Mutating a nanobody against UPF0102 protein A2717_00100

The target is UPF0102 protein A2717_00100 from Candidatus Doudnabacteria: MNLGEQGERLVEQYYKQRGYKLLERNYIFPHGKQMGEIDLIFIKDQELVFVEVKARSSNQFGTPFEAVDFSKQRKLVKTAKLYLKTKPQFVDYNYRIDVAAVDIDNSENPVIILENAIEDLD

The starting nanobody, numbered sequentially along the chain: QVQLVETGGGLVQAGGSLRLSCAASGNISNILSMGWYRQAPGKQRELVAAIDSDGGINYADSVQGRFTISRDNAKNAVYLQMNSLTPEDTAVYFCNAIILAPNDPSVARQYWGQGTQVTVSS

Backbone model:
């Protein structure tokens, strides 16, 4: 398992331990020239959680968090909305988008979640 | 629970300087990063400068060498010294902080100030 996959598995374990159920890994929703990709999708209590997984530098906690590129943020929001709209079982569900920062070498605290990190600005 | 208050904006002539200040108040646990974003009319919000808990600093290319970010840990405050200002620096400047949740060190939350206007006249 490569380092990117190890990081995603740690995030998956983090959410599952907190009662979330995994719905999707590496979801791709093509829409014209802009493809939407979401690393992980979870569900709990009528809420969907879309997760962008990022590597956490051991010496740059703030820097990896300060910018998911706004173009990528808009794609993530658009993809999340389309996921909900194309799946009738989720028509009345709420959603949020989290960013998970992962340090696979930090055995005590390998995952930090920036909860609701990406807002719908449209 | 957490409030960010910006001060120091205003009108300045090109070539001039301003110093922005931002203090976080409320139930503050561990601050992972603080920084400044800006938004000009009709444009997307962009990072200007950020400083993390280890003292790591990131500047946008457009302000490198002209702006200096600094932090007062005792006051939970961040400052932006802006020198050699040009009309392209005209924007609303927003303070940003990423702070760990008080009861869960694996969760962080993002907070924004209300913004302070900086206007640079030619």
């Amino acid at each position: 398992m490569n380092l990117g996959e190890q990081g995603e598995r740690l995030v998956e374990q983090y959410y599952k331990q907190r009662g979330y159920k995994l719905l999707e890994r590496n979801y791709i929703f093509p829409h014209g020239k802009q493809m939407g990709e979401i690393d992980l999708i979870f569900i709990k209590d009528q809420e969907l959680v879309f997760v962008e997984v990022k590597a956490r530098s051991s010496n740059q906690f703030g820097t990896p968090f300060e910018a998911v590129d706004f173009s990528k943020q808009r794609k993530l929001v658009k993809t999340a909305k389309l996921y909900l709209k194309t799946k009738p079982q989720f028509v009345d569900y709420n959603y949020r988008i989290d960013v998970a920062a992962v340090d696979i070498d930090n055995s005590e605290n390998p995952v930090i979640i920036l909860e609701n990190a990406i807002e719908d600005l449209d | 629970q957490v409030q960010l208050v910006e001060t120091g904006g205003g009108l300045v002539q090109a070539g001039g300087s301003l110093r922005l200040s931002c203090a976080a108040s409320g139930n503050i646990s561990n601050i992972l990063s603080m920084g400044w974003y800006r938004q000009a009319p009709g444009k997307q919000r962009e990072l200007v400068a950020a400083i993390d808990s280890d003292g790591g600093i990131n500047y946008a290319d457009s302000v490198q060498g002209r702006f200096t970010i600094s932090r007062d840990n005792a006051k939970n405050a961040v400052y932006l010294q802006m020198n050699s200002l040009t009309p392209e620096d005209t924007a609303v400047y927003f303070c940003n902080a990423i702070i760990l949740a008080p009861n869960d060190p694996s969760v962080a939350r993002q907070y924004w100030g209300q913004g302070t206007q900086v206007t640079v006249s030619s």

All structures and binding effects here are inferred by computation, and none has been measured.

P105E/V107Q, in CDR3 of the starting nanobody, makes the modelled interaction much weaker. In the parent sequence, P105 grazes target N109 and I112, and V107 rests against target E115. The variant cannot be placed on the target with confidence, so there are no new contacts to read. Losing proline's rigidity or valine's strand preference could unsettle the loop. Neither mutation is kept.

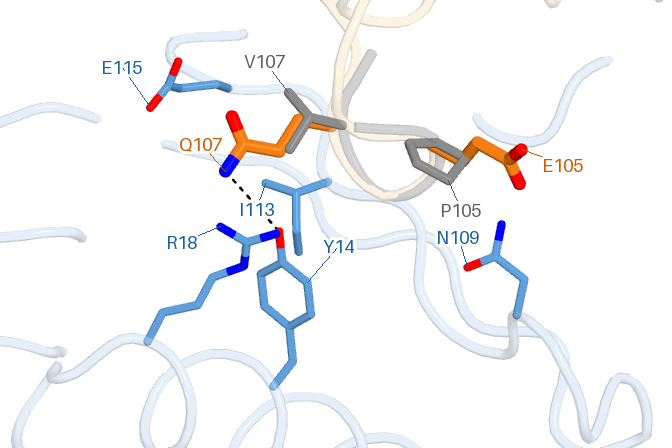
P105E/V107Q, with old side chains in gray, new ones in orange, and target Y14, R18, N109, I113 and E115 in blue. Here and below, any dashes link polar atoms that lie close in one sampled model; the text follows the consensus of the predictions, so the two can differ.

D52P/L100T/D104E comes out about level in the prediction and is not adopted. Binder D52 only brushes target N59 and Q60, as L100 does target I112 and D104 target Y14. None of the replacements holds a steady contact, and the pose shifts. Those light touches seem to contribute little.

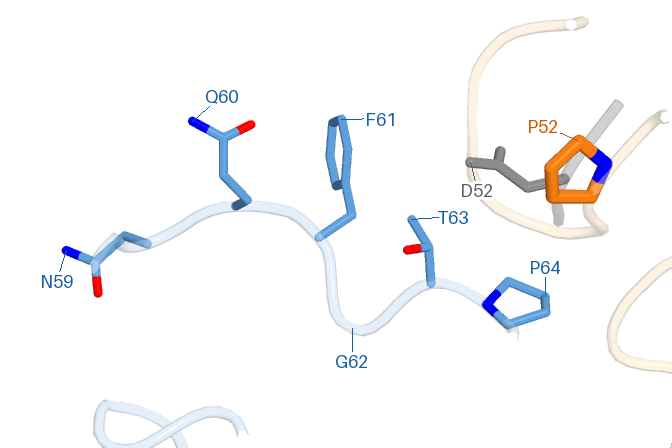
D52P beside target N59 through P64.

With N30S/S106T the modelled interface improves, and this becomes the parent sequence. Binder position 30 has no lasting contact either way. T106, like serine, lies against target Y14, hydrogen bonds to it, and pairs its backbone with that of target I113. Binder A108 also gains contact with target F61. Threonine's branched side chain may favor the extended backbone this pairing needs, though the two mutations are not separated.

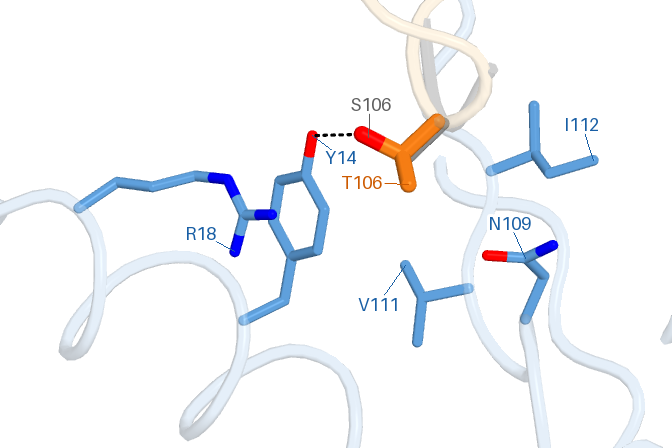
S106T with target Y14, V111 and I112.

D54N/V107N/R109H comes out behind in the prediction and is dropped. Binder R109 forms a salt bridge with target E115, which the shorter, mostly neutral histidine does not maintain. N107 only skims E115, where valine sat against it, and N54 makes merely glancing contacts with target S58, N59 and Q60. A looser hold on E115 is the likely cost.

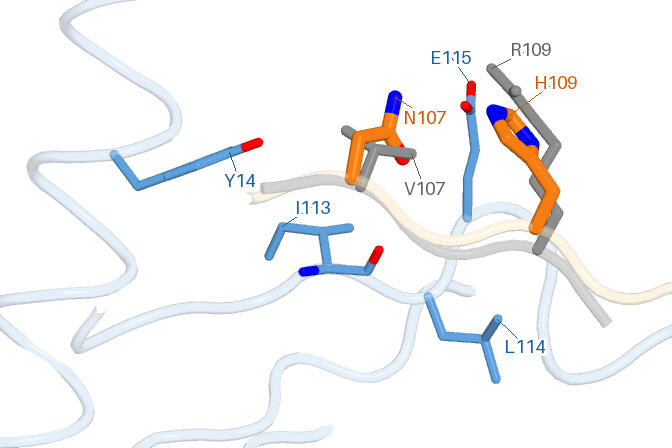
V107N/R109H with target Y14, I113, L114 and E115.

The modelled interaction gets weaker with S30K/T106S, so the parent sequence stays. K30 finds no stable partner, and S106 keeps threonine's contacts with target Y14 and I113. The contacts do not explain the result, though it fits a preference for threonine at binder position 106.

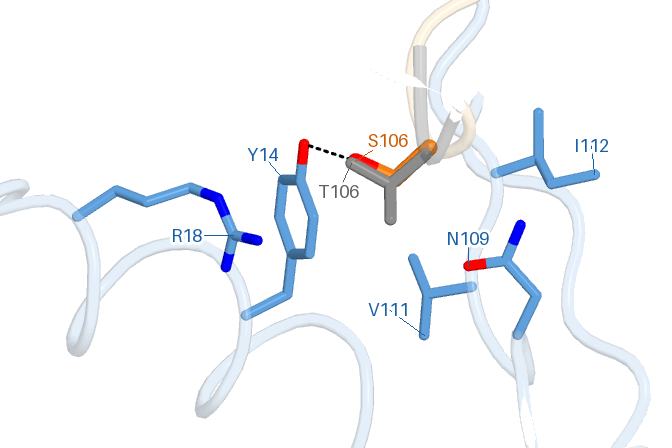
T106S with target Y14, V111 and I112.

D54G/V107I strengthens the modelled interaction, and both mutations carry forward. G54 gives up a faint contact with target S58, while I107 lies against target E115 as valine did. Elsewhere, binder S33 gains a hydrogen bond to target E66, and binder I98 and A108 lose contact with target F61. Isoleucine keeps valine's branching with more nonpolar surface, and glycine may let CDR2 relax; either could be responsible.

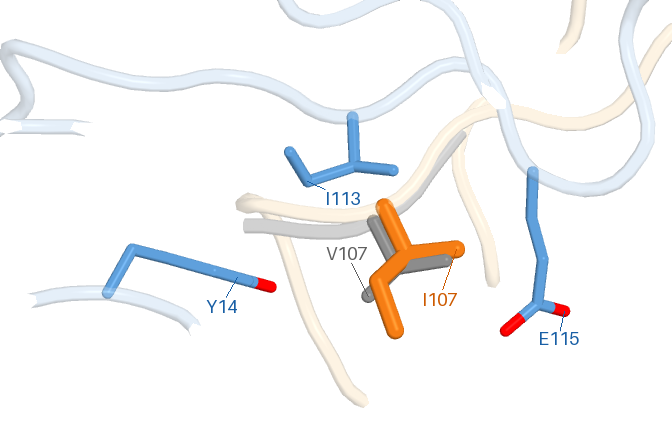
V107I with target Y14, I113 and E115.

With L32P/P105Y the modelled interface deteriorates, and the variant is discarded. Binder L32 leans on the ring of target F61, a contact that proline loses, and the neighboring S33 no longer bonds to target E66. Y105 finds nothing to replace proline's light touch on target I112. Uncovering F61 and constraining the CDR1 backbone are plausible causes.

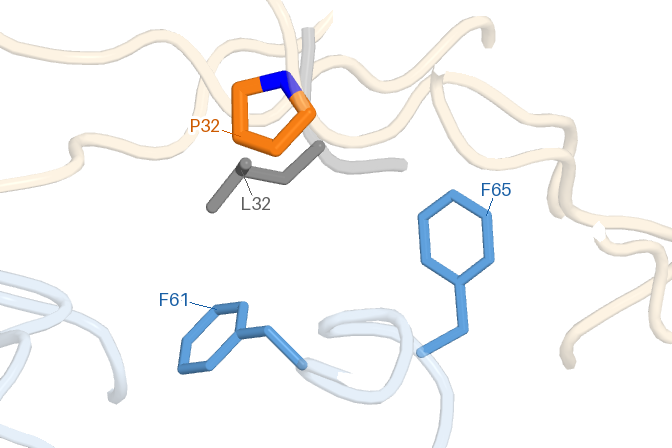
L32P with target F61 and F65.

D52E/I57K leaves the modelled interaction essentially unchanged and is not retained. Binder D52 hardly reaches target Q60 and T63, whereas the longer E52 lies against Q60 and hydrogen bonds to the backbone of target F61 and G62. Framework Q44 and L47 gain contacts with target F70 and E66, respectively, while K57 has no steady partner. E52 also comes close to the negative charge of E66, which may offset the gains.

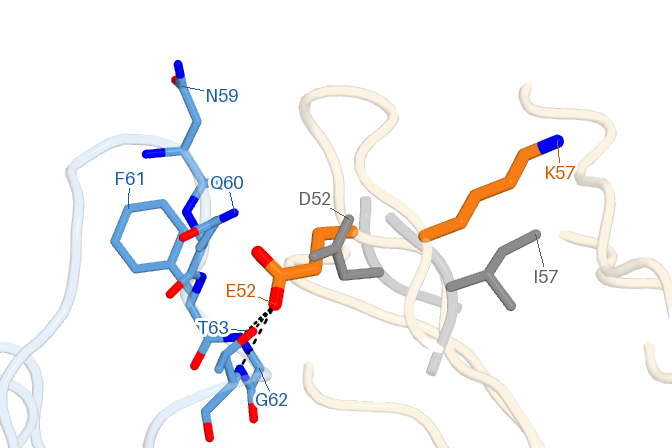
D52E/I57K beside target N59 through T63.

S33I/D52E/G56Y comes out ahead in the prediction and becomes the parent sequence. I33 trades serine's hydrogen bond to target E66 for nonpolar contact with target F61. E52 again reaches the backbone of target F61 and G62, now resting against both Q60 and F61 with no close approach to E66. Y56 adds only a light touch on Q60. Covering the aromatic ring while bonding to its backbone seems a good match, but no single mutation can take the credit.

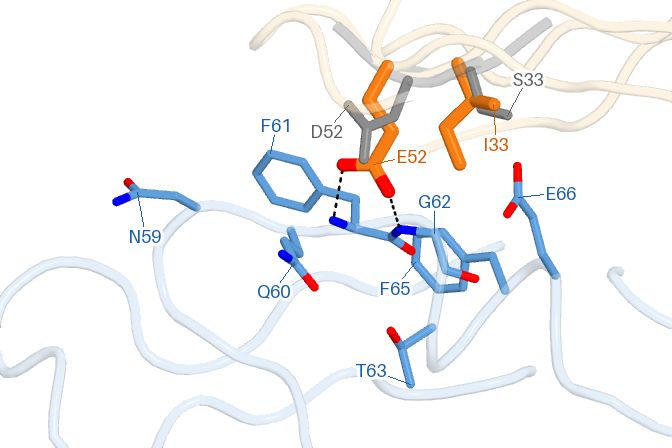
S33I/D52E with target Q60, F61, G62 and E66.

A50K/A108Y weakens the modelled interaction and is rejected. K50 forms a salt bridge with target E66, which alanine scarcely reached. Binder D104 also gains one with target R18, and T106 meets target N109. Y108 keeps the backbone bonds to target I113 and E115 but loses alanine's fit against target L114, while binder I33 leaves target F61 and E52 loses its bond to that residue. The added charge pairs apparently cannot make up for the poorer fit.

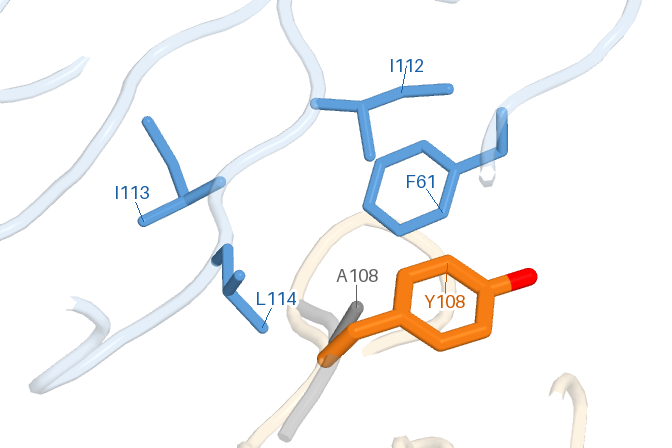
A108Y with target F61, I112, I113 and L114.

L32E/L100F falls behind the parent sequence in the prediction. F100 settles against target I112, which leucine only grazed, but E32 loses leucine's contact with target F61. Also gone are binder I33's contact with F61, E52's bond to its backbone, and A108's contact with target L114. A carboxylate is probably a poor substitute for leucine beside an aromatic ring.

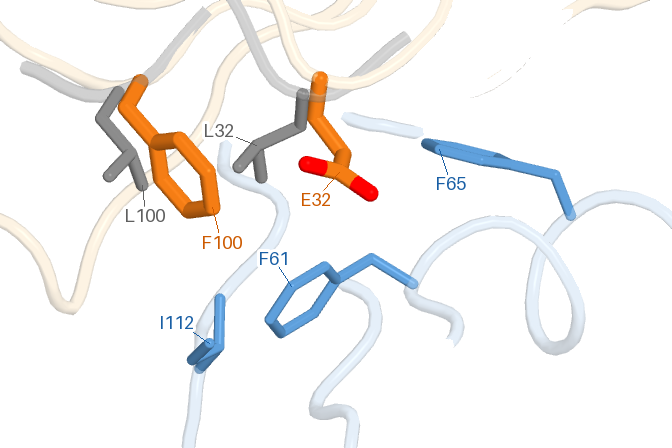
L32E/L100F with target F61, F65 and I112.

The modelled interface deteriorates sharply with E52D/T106R, which is set aside. The shorter D52 touches target T63 instead of engaging Q60, F61 and G62. R106 still lies against target Y14 and pairs with target I113, but it trades the Y14 hydrogen bond for one to target N109 and brings its positive charge near target R18. Lost reach and repulsion could both contribute, despite a new contact between binder N58 and target E66.

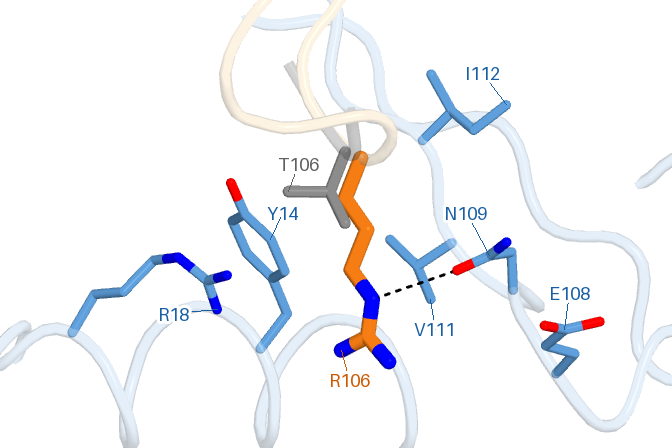
T106R with target Y14, R18, E108 and N109.

A108T/Q110L comes out far behind in the prediction, leaving the parent sequence in place. T108 preserves the backbone pairing and adds a hydrogen bond to target I113, but no longer nestles against target L114. Leucine's side chain cannot make Q110's hydrogen bond to the backbone of target A117. Binder I33 also leaves target F61, and E52 loses its bonds to F61 and G62, suggesting that a disturbance in CDR3 spreads to the other loops.

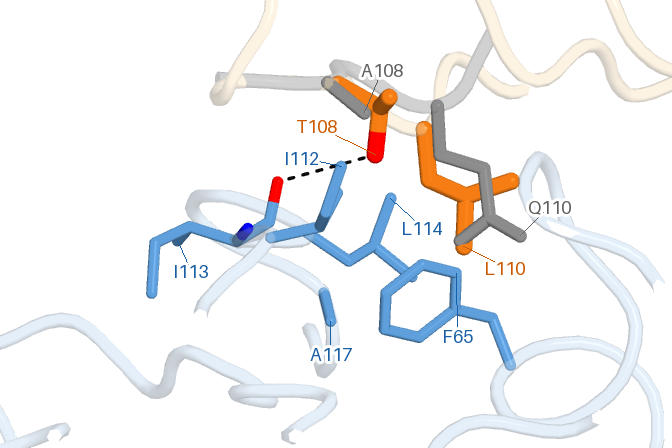
A108T/Q110L with target F65, I113, L114 and A117.

Y56D/T106S gives a weaker modelled interaction and is not kept. D56 gains a hydrogen bond to target Q60, which tyrosine merely brushed, and S106 retains the contacts with target Y14 and I113. However, binder I33 slips off target F61. Serine at 106 again accompanies a decline, and again a second mutation clouds the cause.

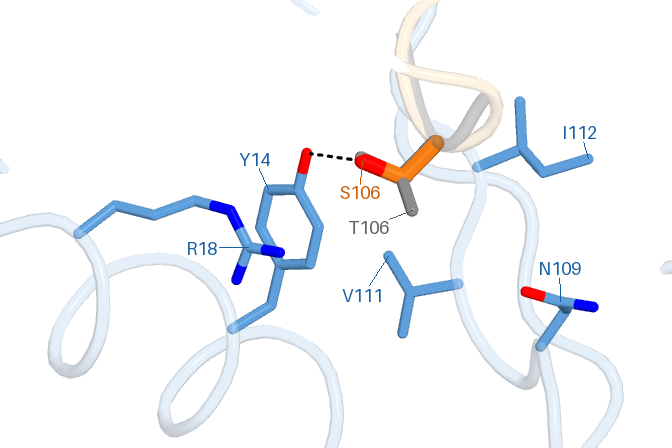
T106S with target Y14, R18 and N109.

With L32V/D104N the modelled interface deteriorates, so neither mutation carries forward. V32 loses leucine's contact with target F61, and N104 loses faint contacts with target Y14 and R18. Binder I33 also parts from F61, and E52's bonds to the target backbone disappear. Valine is nonpolar but shorter than leucine, so position 32 probably needs reach as well as hydrophobicity.

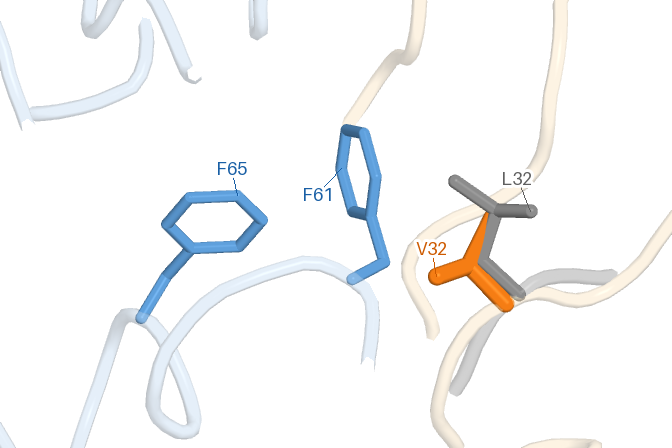
L32V with target F61 and F65.

A50S/D104H roughly ties with the parent sequence in the prediction and does not replace it. S50 turns a marginal contact with target E66 into a hydrogen bond, H104 loses the light touches on target Y14 and R18, and binder T106 picks up target N109. An extra polar bond may bring little because it replaces bonds to water.

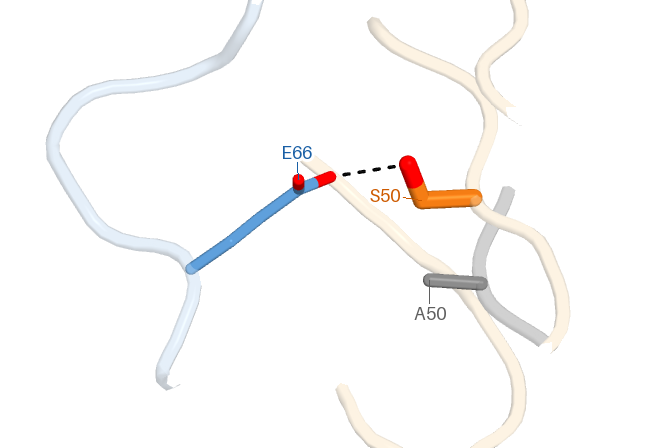
A50S with target E66.

I33V/T106I makes the modelled interaction weaker and is dropped. V33 loses target F61 and only skims target E66, while binder E52 loses its bond to F61. I106 keeps the backbone pairing and spreads over target Y14, V111, I112 and I113, but has no hydroxyl to bond with Y14. Binder I107 gains contact with I113, and D104 forms a salt bridge with target R18, yet the losses at F61 and Y14 appear to matter more.

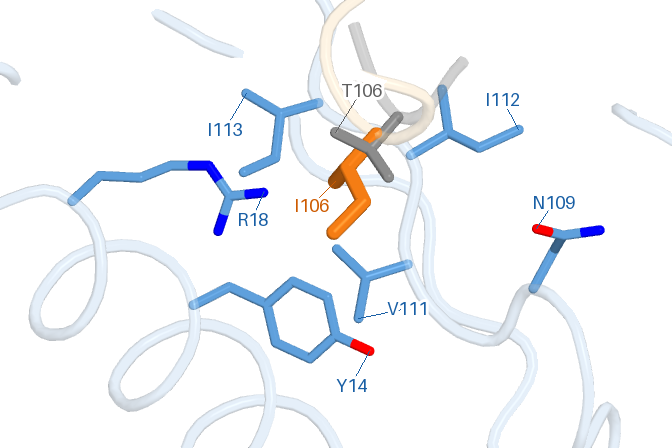
T106I with target Y14, V111, I112 and I113.

The best design overall is the one produced by S33I/D52E/G56Y, carrying N30S/S33I/D52E/D54G/G56Y/S106T/V107I in all. It comes out far ahead of the start in the prediction, with moderate confidence in its modelled interface. Its sequence is: QVQLVETGGGLVQAGGSLRLSCAASGNISSILIMGWYRQAPGKQRELVAAIESGGYINYADSVQGRFTISRDNAKNAVYLQMNSLTPEDTAVYFCNAIILAPNDPTIARQYWGQGTQVTVSS

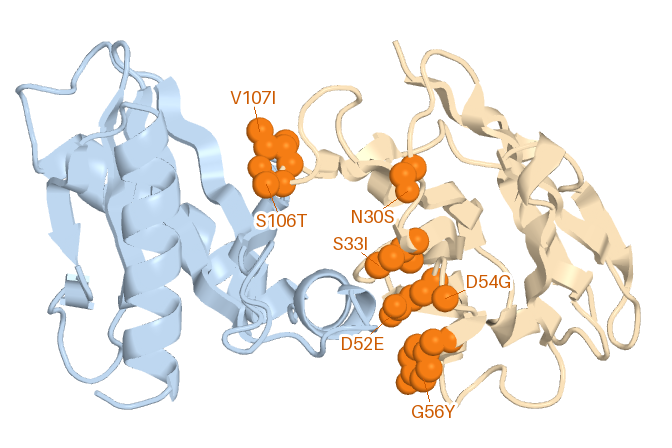
The whole final complex, with the target in pale blue, the binder in pale orange, and side chains that differ from the start as orange spheres.

The predictions favor a binder whose CDR3 runs along the target strand, with binder positions 106 and 108 bonding to the backbone of target I113 and E115. Threonine appears to suit 106, combining branching with a hydroxyl for target Y14, and a small alanine at 108 fits against target L114. A branched nonpolar residue at 107 and arginine at 109 hold target E115. Binder Q110 supplies a polar group for the backbone of target A117, and I98 covers target F65 and L114.

They also favor a grip around target F61, with leucine and isoleucine at binder positions 32 and 33 against the ring and, alongside them, glutamate at 52 reaching the backbone of F61 and G62. Because the mutations come in groups, these individual preferences remain inferences. On that basis, avoid shortening those side chains, putting charge or proline at 32, enlarging 108, removing the polar contacts at 109 and 110, or placing a positive charge near target R18. Extra salt bridges to target E66 or R18 do not rescue a predicted interface whose hold on F61 has loosened.